The starting design is a 113-residue nanobody that sits against a mostly β-strand surface of a LytR/AlgR family response regulator transcription factor from Shouchella. All structures and effects described here are computed from a structural model, so they are plausible but untested.

Starting design: DVQLQASGGGSVQAGGSLRLSCVASQNVSSFRILGWYRQVPGSQRERVALILGDDINYAGSVEGRFTISRDNAKNSIYLQMNNLKPEDSAVYYCRAYRGQNYWGQGTQVTVSS

Target: MKIHVSKNRLFVIKRNQMVVISLNELLYIERIGSRSLIQTCTRMVEVNLSLKQISETLPNNFVRSHKSFIINKERIIEINTLNTNTVECVFEGDKSALLTKNNVDILFS

Co-folded model of the target and the binder:
């Protein structure tokens, strides 16, 4: 499985298909076990690439917010405290991702 | 595909207790966030209690009165609510998060003065 970014689109290339994701609709990516889950406004796409591998293809508005998350900082609607070390970044559609408080400055860069 | 079934709500007088239960269709140990939220009609859903990894967090208005817990063998989370007040009246929703949010259907708690 390979990925490419071109003209504001992420191309996920599988053996018998290509999944095309608009980067504007990409909200966050969560690492769960050996898989990465790409969450958009309308769907979830699973890939077997690390967050580091995916991050290397994405533009600067996609930031590593947590050891298990990449977020699209341009799509955050609100930020809520979960505990002393972690906040929740809320996106449209009742979707959310984690941000370590030590990394909050990433949102302003 | 994750399903959550909330139960245990009811009517109680102020000072009373209730225990809410939420049964998940999958192992609750696999979720990053487990929690309870509540909502009064016309208001936003508010956090009551969360489990995030090993950390437990409560809203200030319920701390010391409510206890969240989980039972991995029964795929369940619980909210023990003690010393209930009329302002605790709401629909209570359980939450589980893994990749996205999953919500229970809600259970009504009504506390009369």
């Amino acid at each position: 499985m390979k990925i490419h970014v071109s003209k504001n689109r992420l191309f996920v290339i599988k053996r018998n298909q290509m999944v095309v994701i608009s980067l504007n609709e990409l909200l966050y990516i969560e690492r769960i076990g050996s898989r990465s889950l790409i969450q958009t406004c309308t769907r979830m796409v699973e890939v077997n690439l690390s967050l580091k591998q995916i991050s290397e293809t994405l533009p600067n508005n996609f930031v590593r917010s947590h050891k298990s998350f990449i977020i699209n900082k341009e799509r955050i609607i609100e930020i809520n405290t979960l505990n002393t070390n972690t906040v929740e970044c809320v996106f449209e559609g009742d979707k959310s991702a984690l941000l370590t408080k030590n990394n909050v400055d990433i949102l302003f860069s | 595909d994750v399903q959550l079934q909330a139960s245990g709500g009811g009517s109680v007088q102020a000072g009373g207790s209730l225990r809410l239960s939420c049964v998940a269709s999958q192992n609750v140990s696999s979720f990053r966030i487990l929690g309870w939220y509540r909502q009064v009609p016309g208001s936003q859903r508010e956090r009551v209690a969360l489990i995030l990894g090993d950390d437990i967090n409560y809203a200030g208005s319920v701390e010391g009165r409510f206890t969240i817990s989980r039972d991995n063998a029964k795929n369940s989370i619980y909210l023990q609510m003690n010393n209930l007040k009329p302002e605790d009246s709401a629909v209570y929703y359980c939450r589980a998060y893994r990749g996205q949010n999953y919500w229970g259907q809600g259970t009504q708690v009504t506390v009369s003065s």

Numbering runs sequentially along each chain and follows no antibody scheme. From CDR1, the binder's R32 forms a salt bridge with target E30, lies against F69 and L98, and hydrogen-bonds to S68 and the backbone of R31. In CDR2, L50 and L52 rest on target L82, and L52 also reaches target T86.

In CDR3, R95 pairs with target E88, and Y97 lies against target F69. Both, along with the binder's N101, hydrogen-bond to target S96. The backbone of G99 bonds to target Y28, E30 and Q39, while N101 and framework residue W103 bond to target D94. Each round mutates the reference, meaning the best design so far, and is compared with it.

In round 1, with R95Y and Y97N, the binder is predicted to grip the target far worse. In the reference, these CDR3 residues supply the salt bridge to target E88 and a ring against target F69. Tyrosine lacks the charge and asparagine lacks the ring, so either loss could matter. The variant cannot be placed reliably, and both mutations are dropped.

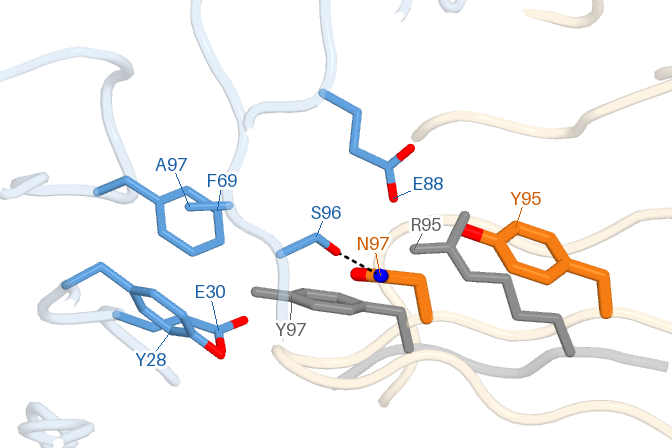
R95Y and Y97N near target F69, E88 and S96, with old side chains in gray, new ones in orange and target residues in blue. Here and below, any dashes link polar atoms that lie close in one sampled model; the text follows the consensus of the predictions, so the two can differ.

Round 2 tries L52I and Y97W, and the prediction, in brief, is much worse. Isoleucine moves the branch point of the side chain that meets target L82 and T86, while tryptophan enlarges the ring beside target F69. Shape may therefore matter even when the chemistry is similar, though there is no dependable pose to show which mutation is responsible.

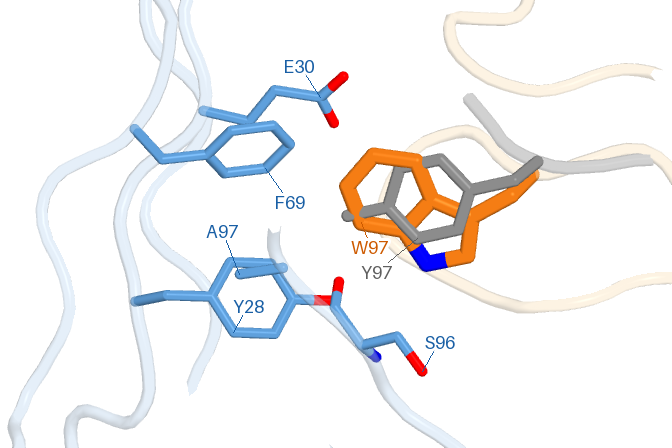
Y97W beside target E30, F69 and S96.

With D55L and R95Q in round 3, the binder is expected to hold the target far less firmly. D55 in CDR2 only grazes target N83, whereas R95 bonds to target E88 and S96. Glutamine can hydrogen-bond but carries no charge, which makes the missing salt bridge a reasonable suspect. Where the variant sits is uncertain.

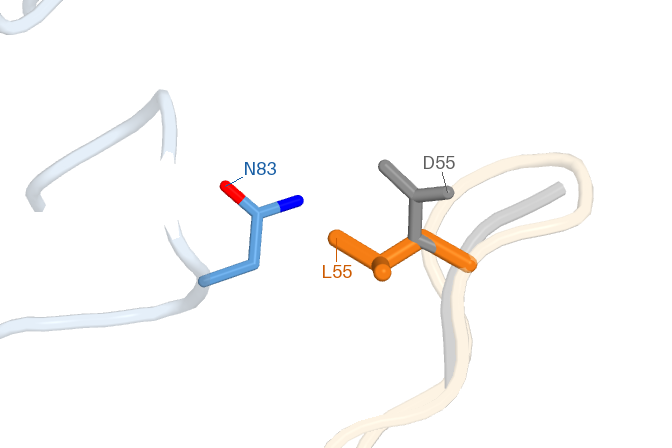
D55L near target N83, with the variant laid onto the reference pose.

For predicted binding, round 4's R95H and Q100T are very harmful. Q100 in CDR3 has little contact to lose, just brushing target Y28. Histidine is shorter than arginine and mostly neutral, so it is probably a poor partner for target E88, although no trustworthy pose emerges to confirm this.

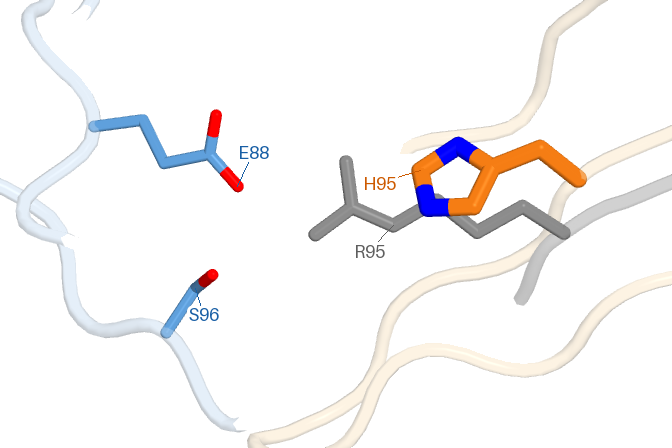
R95H beside target E88 and S96.

Swap in R32H and R95H for round 5, and the design ends up a much weaker predicted binder. Both original arginines pair with target glutamates, E30 and E88 respectively, and R32 also lays its long side chain across target F69 and L98. Histidine is unlikely to match that charge or reach. The complex is poorly defined, and the starting design remains the reference.

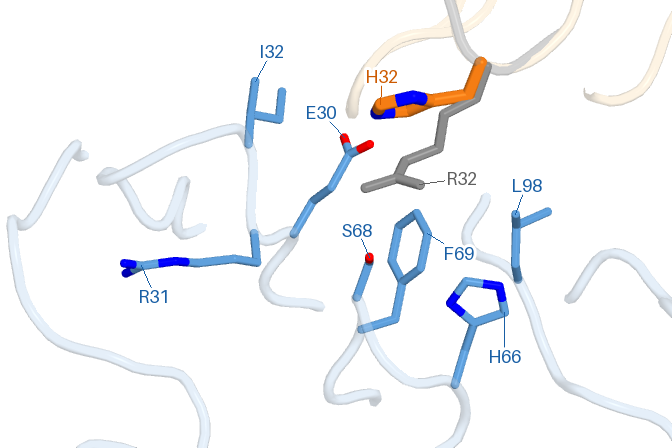
R32H among target E30, S68, F69 and L98, with the variant laid onto the reference pose.

In round 6, with N57S alone, the modelled binder grips the target better. The asparagine in CDR2 hardly meets target L82, but serine hydrogen-bonds to that residue's backbone and settles against target N83. The shorter side chain seems to put its polar group where the strand can use it. N57S is carried forward in the new reference.

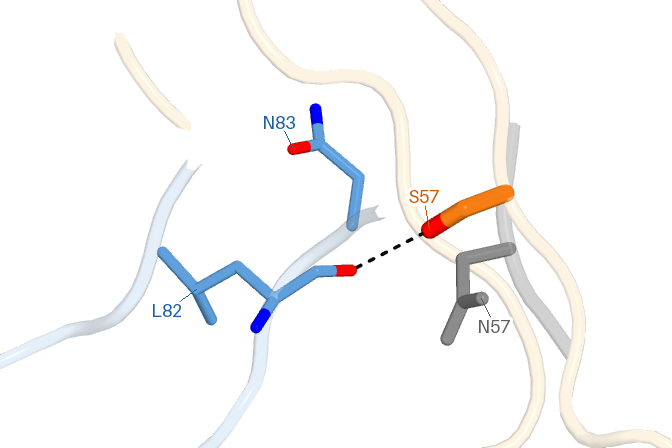
N57S beside target L82 and N83.

Round 7 pairs S57T with Y97W, and the computed verdict is far worse. Threonine keeps a hydroxyl but adds a methyl group where serine meets target L82 and N83. Tryptophan adds bulk where tyrosine fits against target E30, F69 and S96. A poor fit at either site is possible, but the new contacts cannot be read with confidence.

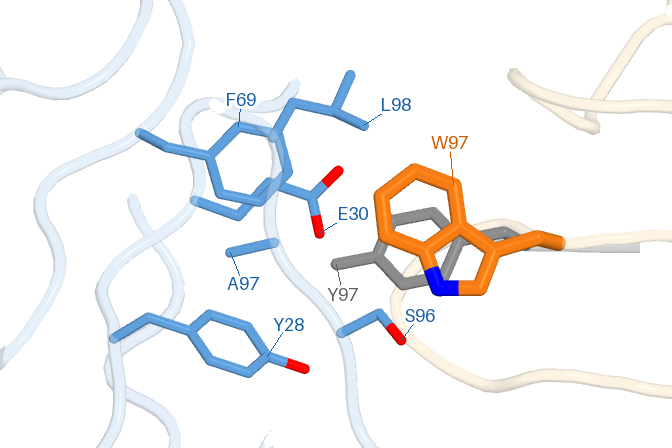
Y97W among target E30, F69, S96 and L98.

With L52R and Y97F in round 8, the binder is predicted to hold the target much less firmly. Arginine brings a charge to a position resting on target L82 and T86. Phenylalanine keeps the ring that meets target F69 but removes the hydroxyl from a partly polar site. Either could explain why no clear binding arrangement is found.

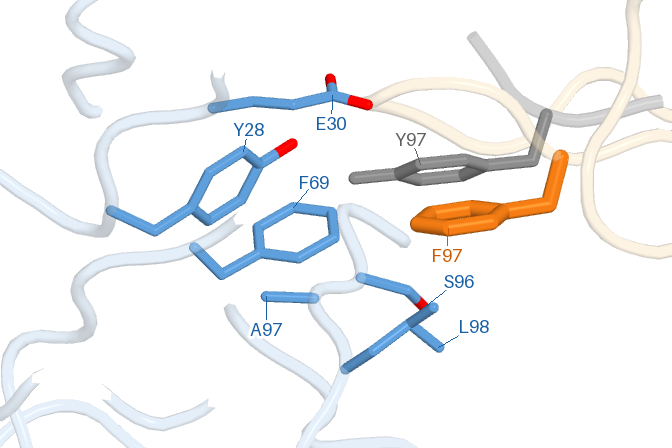
Y97F among target E30, F69, S96 and L98.

For modelled binding, S57Y and Y97F in round 9 are strongly detrimental. A large ring replaces the small serine at the backbone of target L82, and binder position 97 again loses its hydroxyl. The variant has no reliable placement. The recurrence of Y97F suggests that a polar tip is useful there, though its partner mutations could also account for both results.

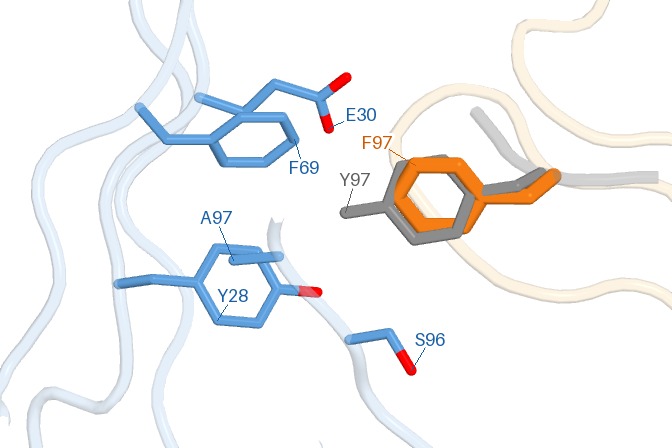
Y97F near target Y28, E30, F69 and S96.

Put in L50F and R95I for round 10, and the expected result is a far weaker binder. Phenylalanine needs more room than leucine beside target L82, and isoleucine offers nothing to the charge of target E88. The pose is again uncertain, but the result fits the earlier losses whenever binder position 95 gives up its positive charge.

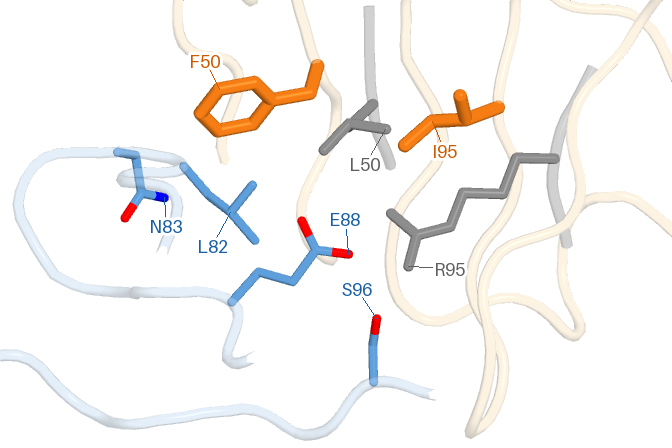
L50F and R95I near target L82, E88 and S96.

In round 11, with N101H, the binder's predicted grip is far worse. This CDR3 asparagine hydrogen-bonds to target S96 and the backbone of target D94, and replacing it is enough by itself to leave no credible pose. Histidine can also hydrogen-bond, so the likely problem is the size and geometry of its ring. The reference still carries only N57S.

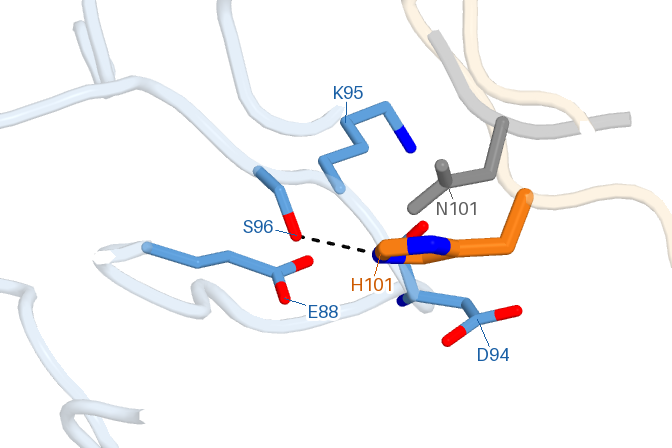
N101H beside target D94, K95 and S96.

Round 12 brings Y97R and Q100I, and the prediction, in a word, is better. R97 keeps tyrosine's contacts with target F69 and the S96 backbone, and adds a salt bridge to E30 and a hydrogen bond to the S96 side chain. I100 lies against target K95, presumably along its hydrocarbon stem, where glutamine only skimmed target Y28.

These gains appear to outweigh the loss of L52's contact with target L82, G99's bond to target Q39 and N101's bond to target S96. The two mutations cannot be credited separately, and both enter the reference.

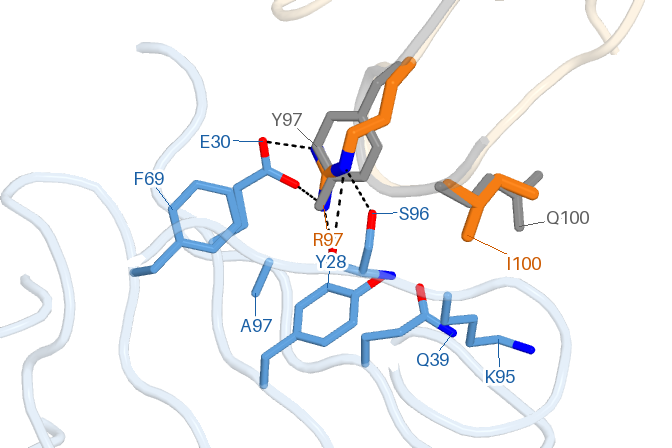
Y97R and Q100I among target Y28, E30, F69, K95 and S96.

With L50I and R95K in round 13, the binder is computed to hold the target more firmly. Isoleucine still rests on target L82, and lysine keeps the salt bridge to target E88 while giving up arginine's bond to target S96. This supports the idea that charge is what binder position 95 chiefly needs.

Elsewhere, framework R47 now lies against target T81 and L82 and bonds to the T81 backbone, while hydrogen bonds from R32, R97 and G99 to target S68, S96 and E30, respectively, disappear. The trade does not single out a cause. Both mutations are carried forward.

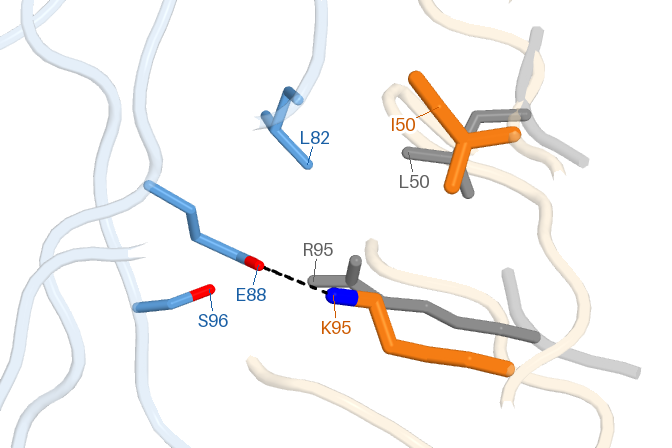
L50I and R95K beside target L82, E88 and S96.

For predicted binding, L52D and I100Q in round 14 do great harm. Aspartate trades leucine's packing against target T86 for a hydrogen bond to target N83, and glutamine only brushes target K95. N101 loses its backbone pairing with target D94, and R32 its bond to the backbone of target R31. New contacts, including R32 with target S68 and I33 with target L98, apparently fail to compensate.

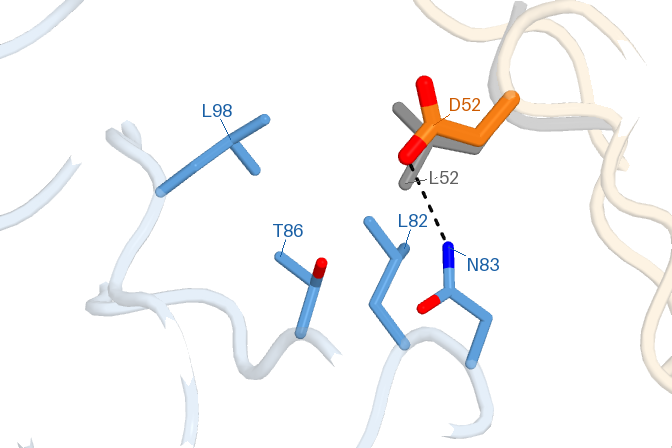
L52D near target L82, N83 and T86.

Swap in I50L and G99K for round 15, and the design ends up a weaker binder in the model. Leucine still meets target L82. K99 keeps the backbone bond to target Y28 and adds contacts with target I32, L37 and M44, but the binder's R32 loses touch with target L98. The contacts do not clearly explain the decline, and neither mutation is kept.

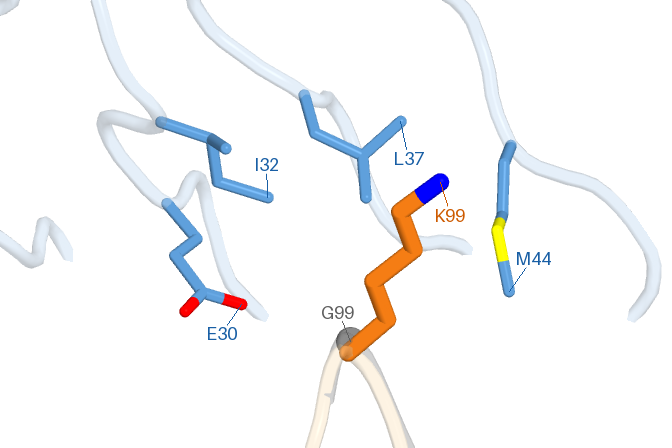
G99K near target E30, I32, L37 and M44.

In round 16, with R32F and I33R in CDR1, the binder is expected to grip the target much worse. Phenylalanine cannot reproduce arginine's salt bridge to target E30. Next door, a long charged side chain replaces one that lightly touches target L82, E88 and L98. No convincing pose results, which suggests that moving the arginine along by one position does not preserve its role.

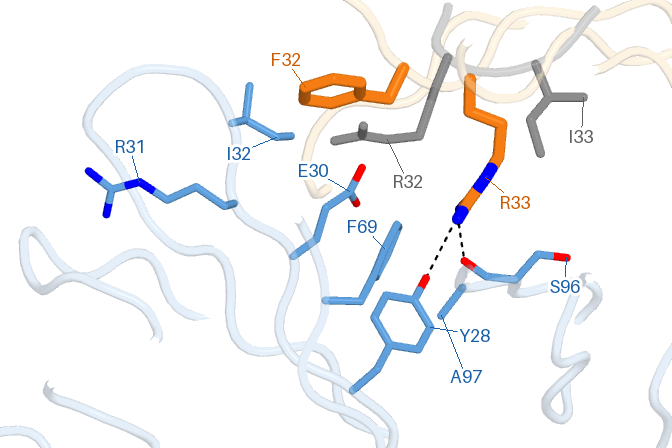
R32F and I33R near target E30, R31, F69 and S96.

Round 17 combines I50R with D55N, and the short version of the prediction is far worse. R50 leaves target L82 for a salt bridge with target E88, and N55 moves from target N83 to L82. The whole binder shifts, with R47 abandoning target T81 and L82 to pair with target D94. The new salt bridges seem to come at the cost of a better overall fit.

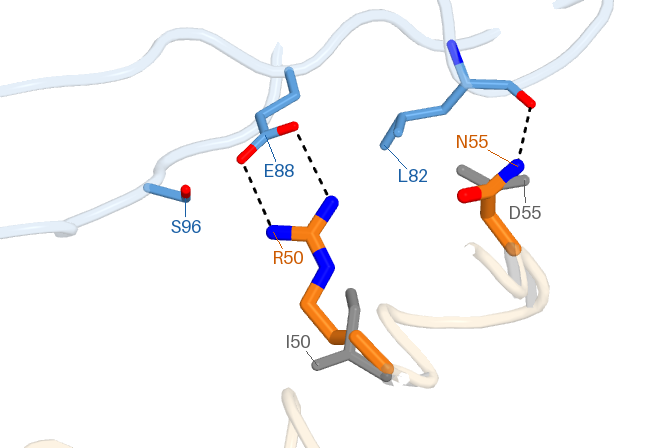
I50R and D55N near target L82, E88 and S96, with the old binder laid onto the new pose.

With D55N and I100L in round 18, the modelled binder holds the target far less firmly. In the reference, D55 hydrogen-bonds to target N83, whereas asparagine finds no lasting contact. Leucine still meets target K95, and R47 and R97 each gain a hydrogen bond. The lost bond to N83 may contribute, but the contacts hardly account for so large a drop. Both mutations are discarded.

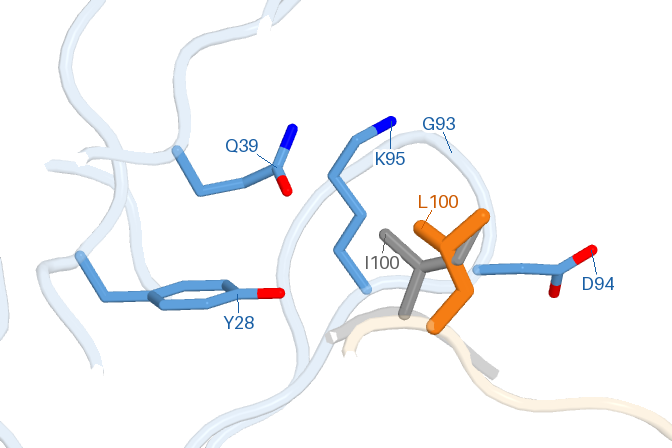
I100L near target Y28, D94 and K95.

The best design overall is the reference from round 13, which carries L50I, N57S, R95K, Y97R and Q100I. It is predicted to bind far better than the starting design, and its interface is modelled with confidence.

Final design: DVQLQASGGGSVQAGGSLRLSCVASQNVSSFRILGWYRQVPGSQRERVAIILGDDISYAGSVEGRFTISRDNAKNSIYLQMNNLKPEDSAVYYCKARRGINYWGQGTQVTVSS

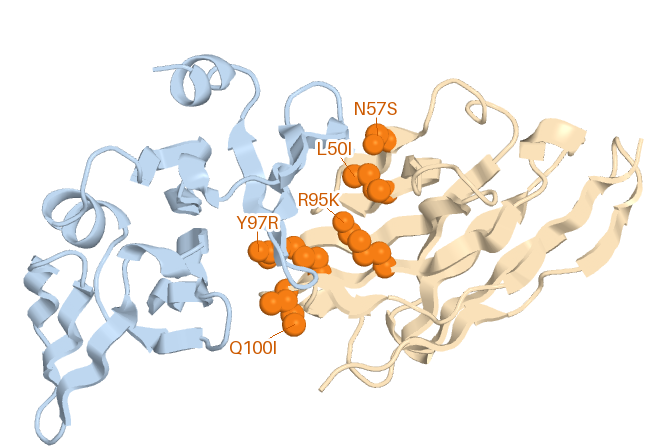
The whole final complex, with the target in pale blue, the binder in pale orange and side chains that differ from the start as orange spheres.

Against this target, the predictions favor long, positively charged side chains facing its glutamates: arginines at binder positions 32 and 97, which pair with target E30 while lying against F69, and lysine or arginine at binder position 95 for target E88. They also favor aliphatic packing, with I50 on target L82, L52 on target T86 and I100 on target K95, supported by framework R47 along target T81 and L82. Compact residues supply hydrogen bonds: D55 to target N83, S57 to the backbone of target L82, the G99 backbone to target Y28, and N101 to target D94 and S96.

The evidence is cleanest for serine over asparagine at binder position 57 and asparagine over histidine at 101, since every other preference comes from paired mutations. With that caution, the predictions argue against removing the charge at 32 or 95, adding a charge at 50, 52 or 99, replacing the aspartate at 55, enlarging the serine at 57, or using asparagine, phenylalanine or tryptophan at 97.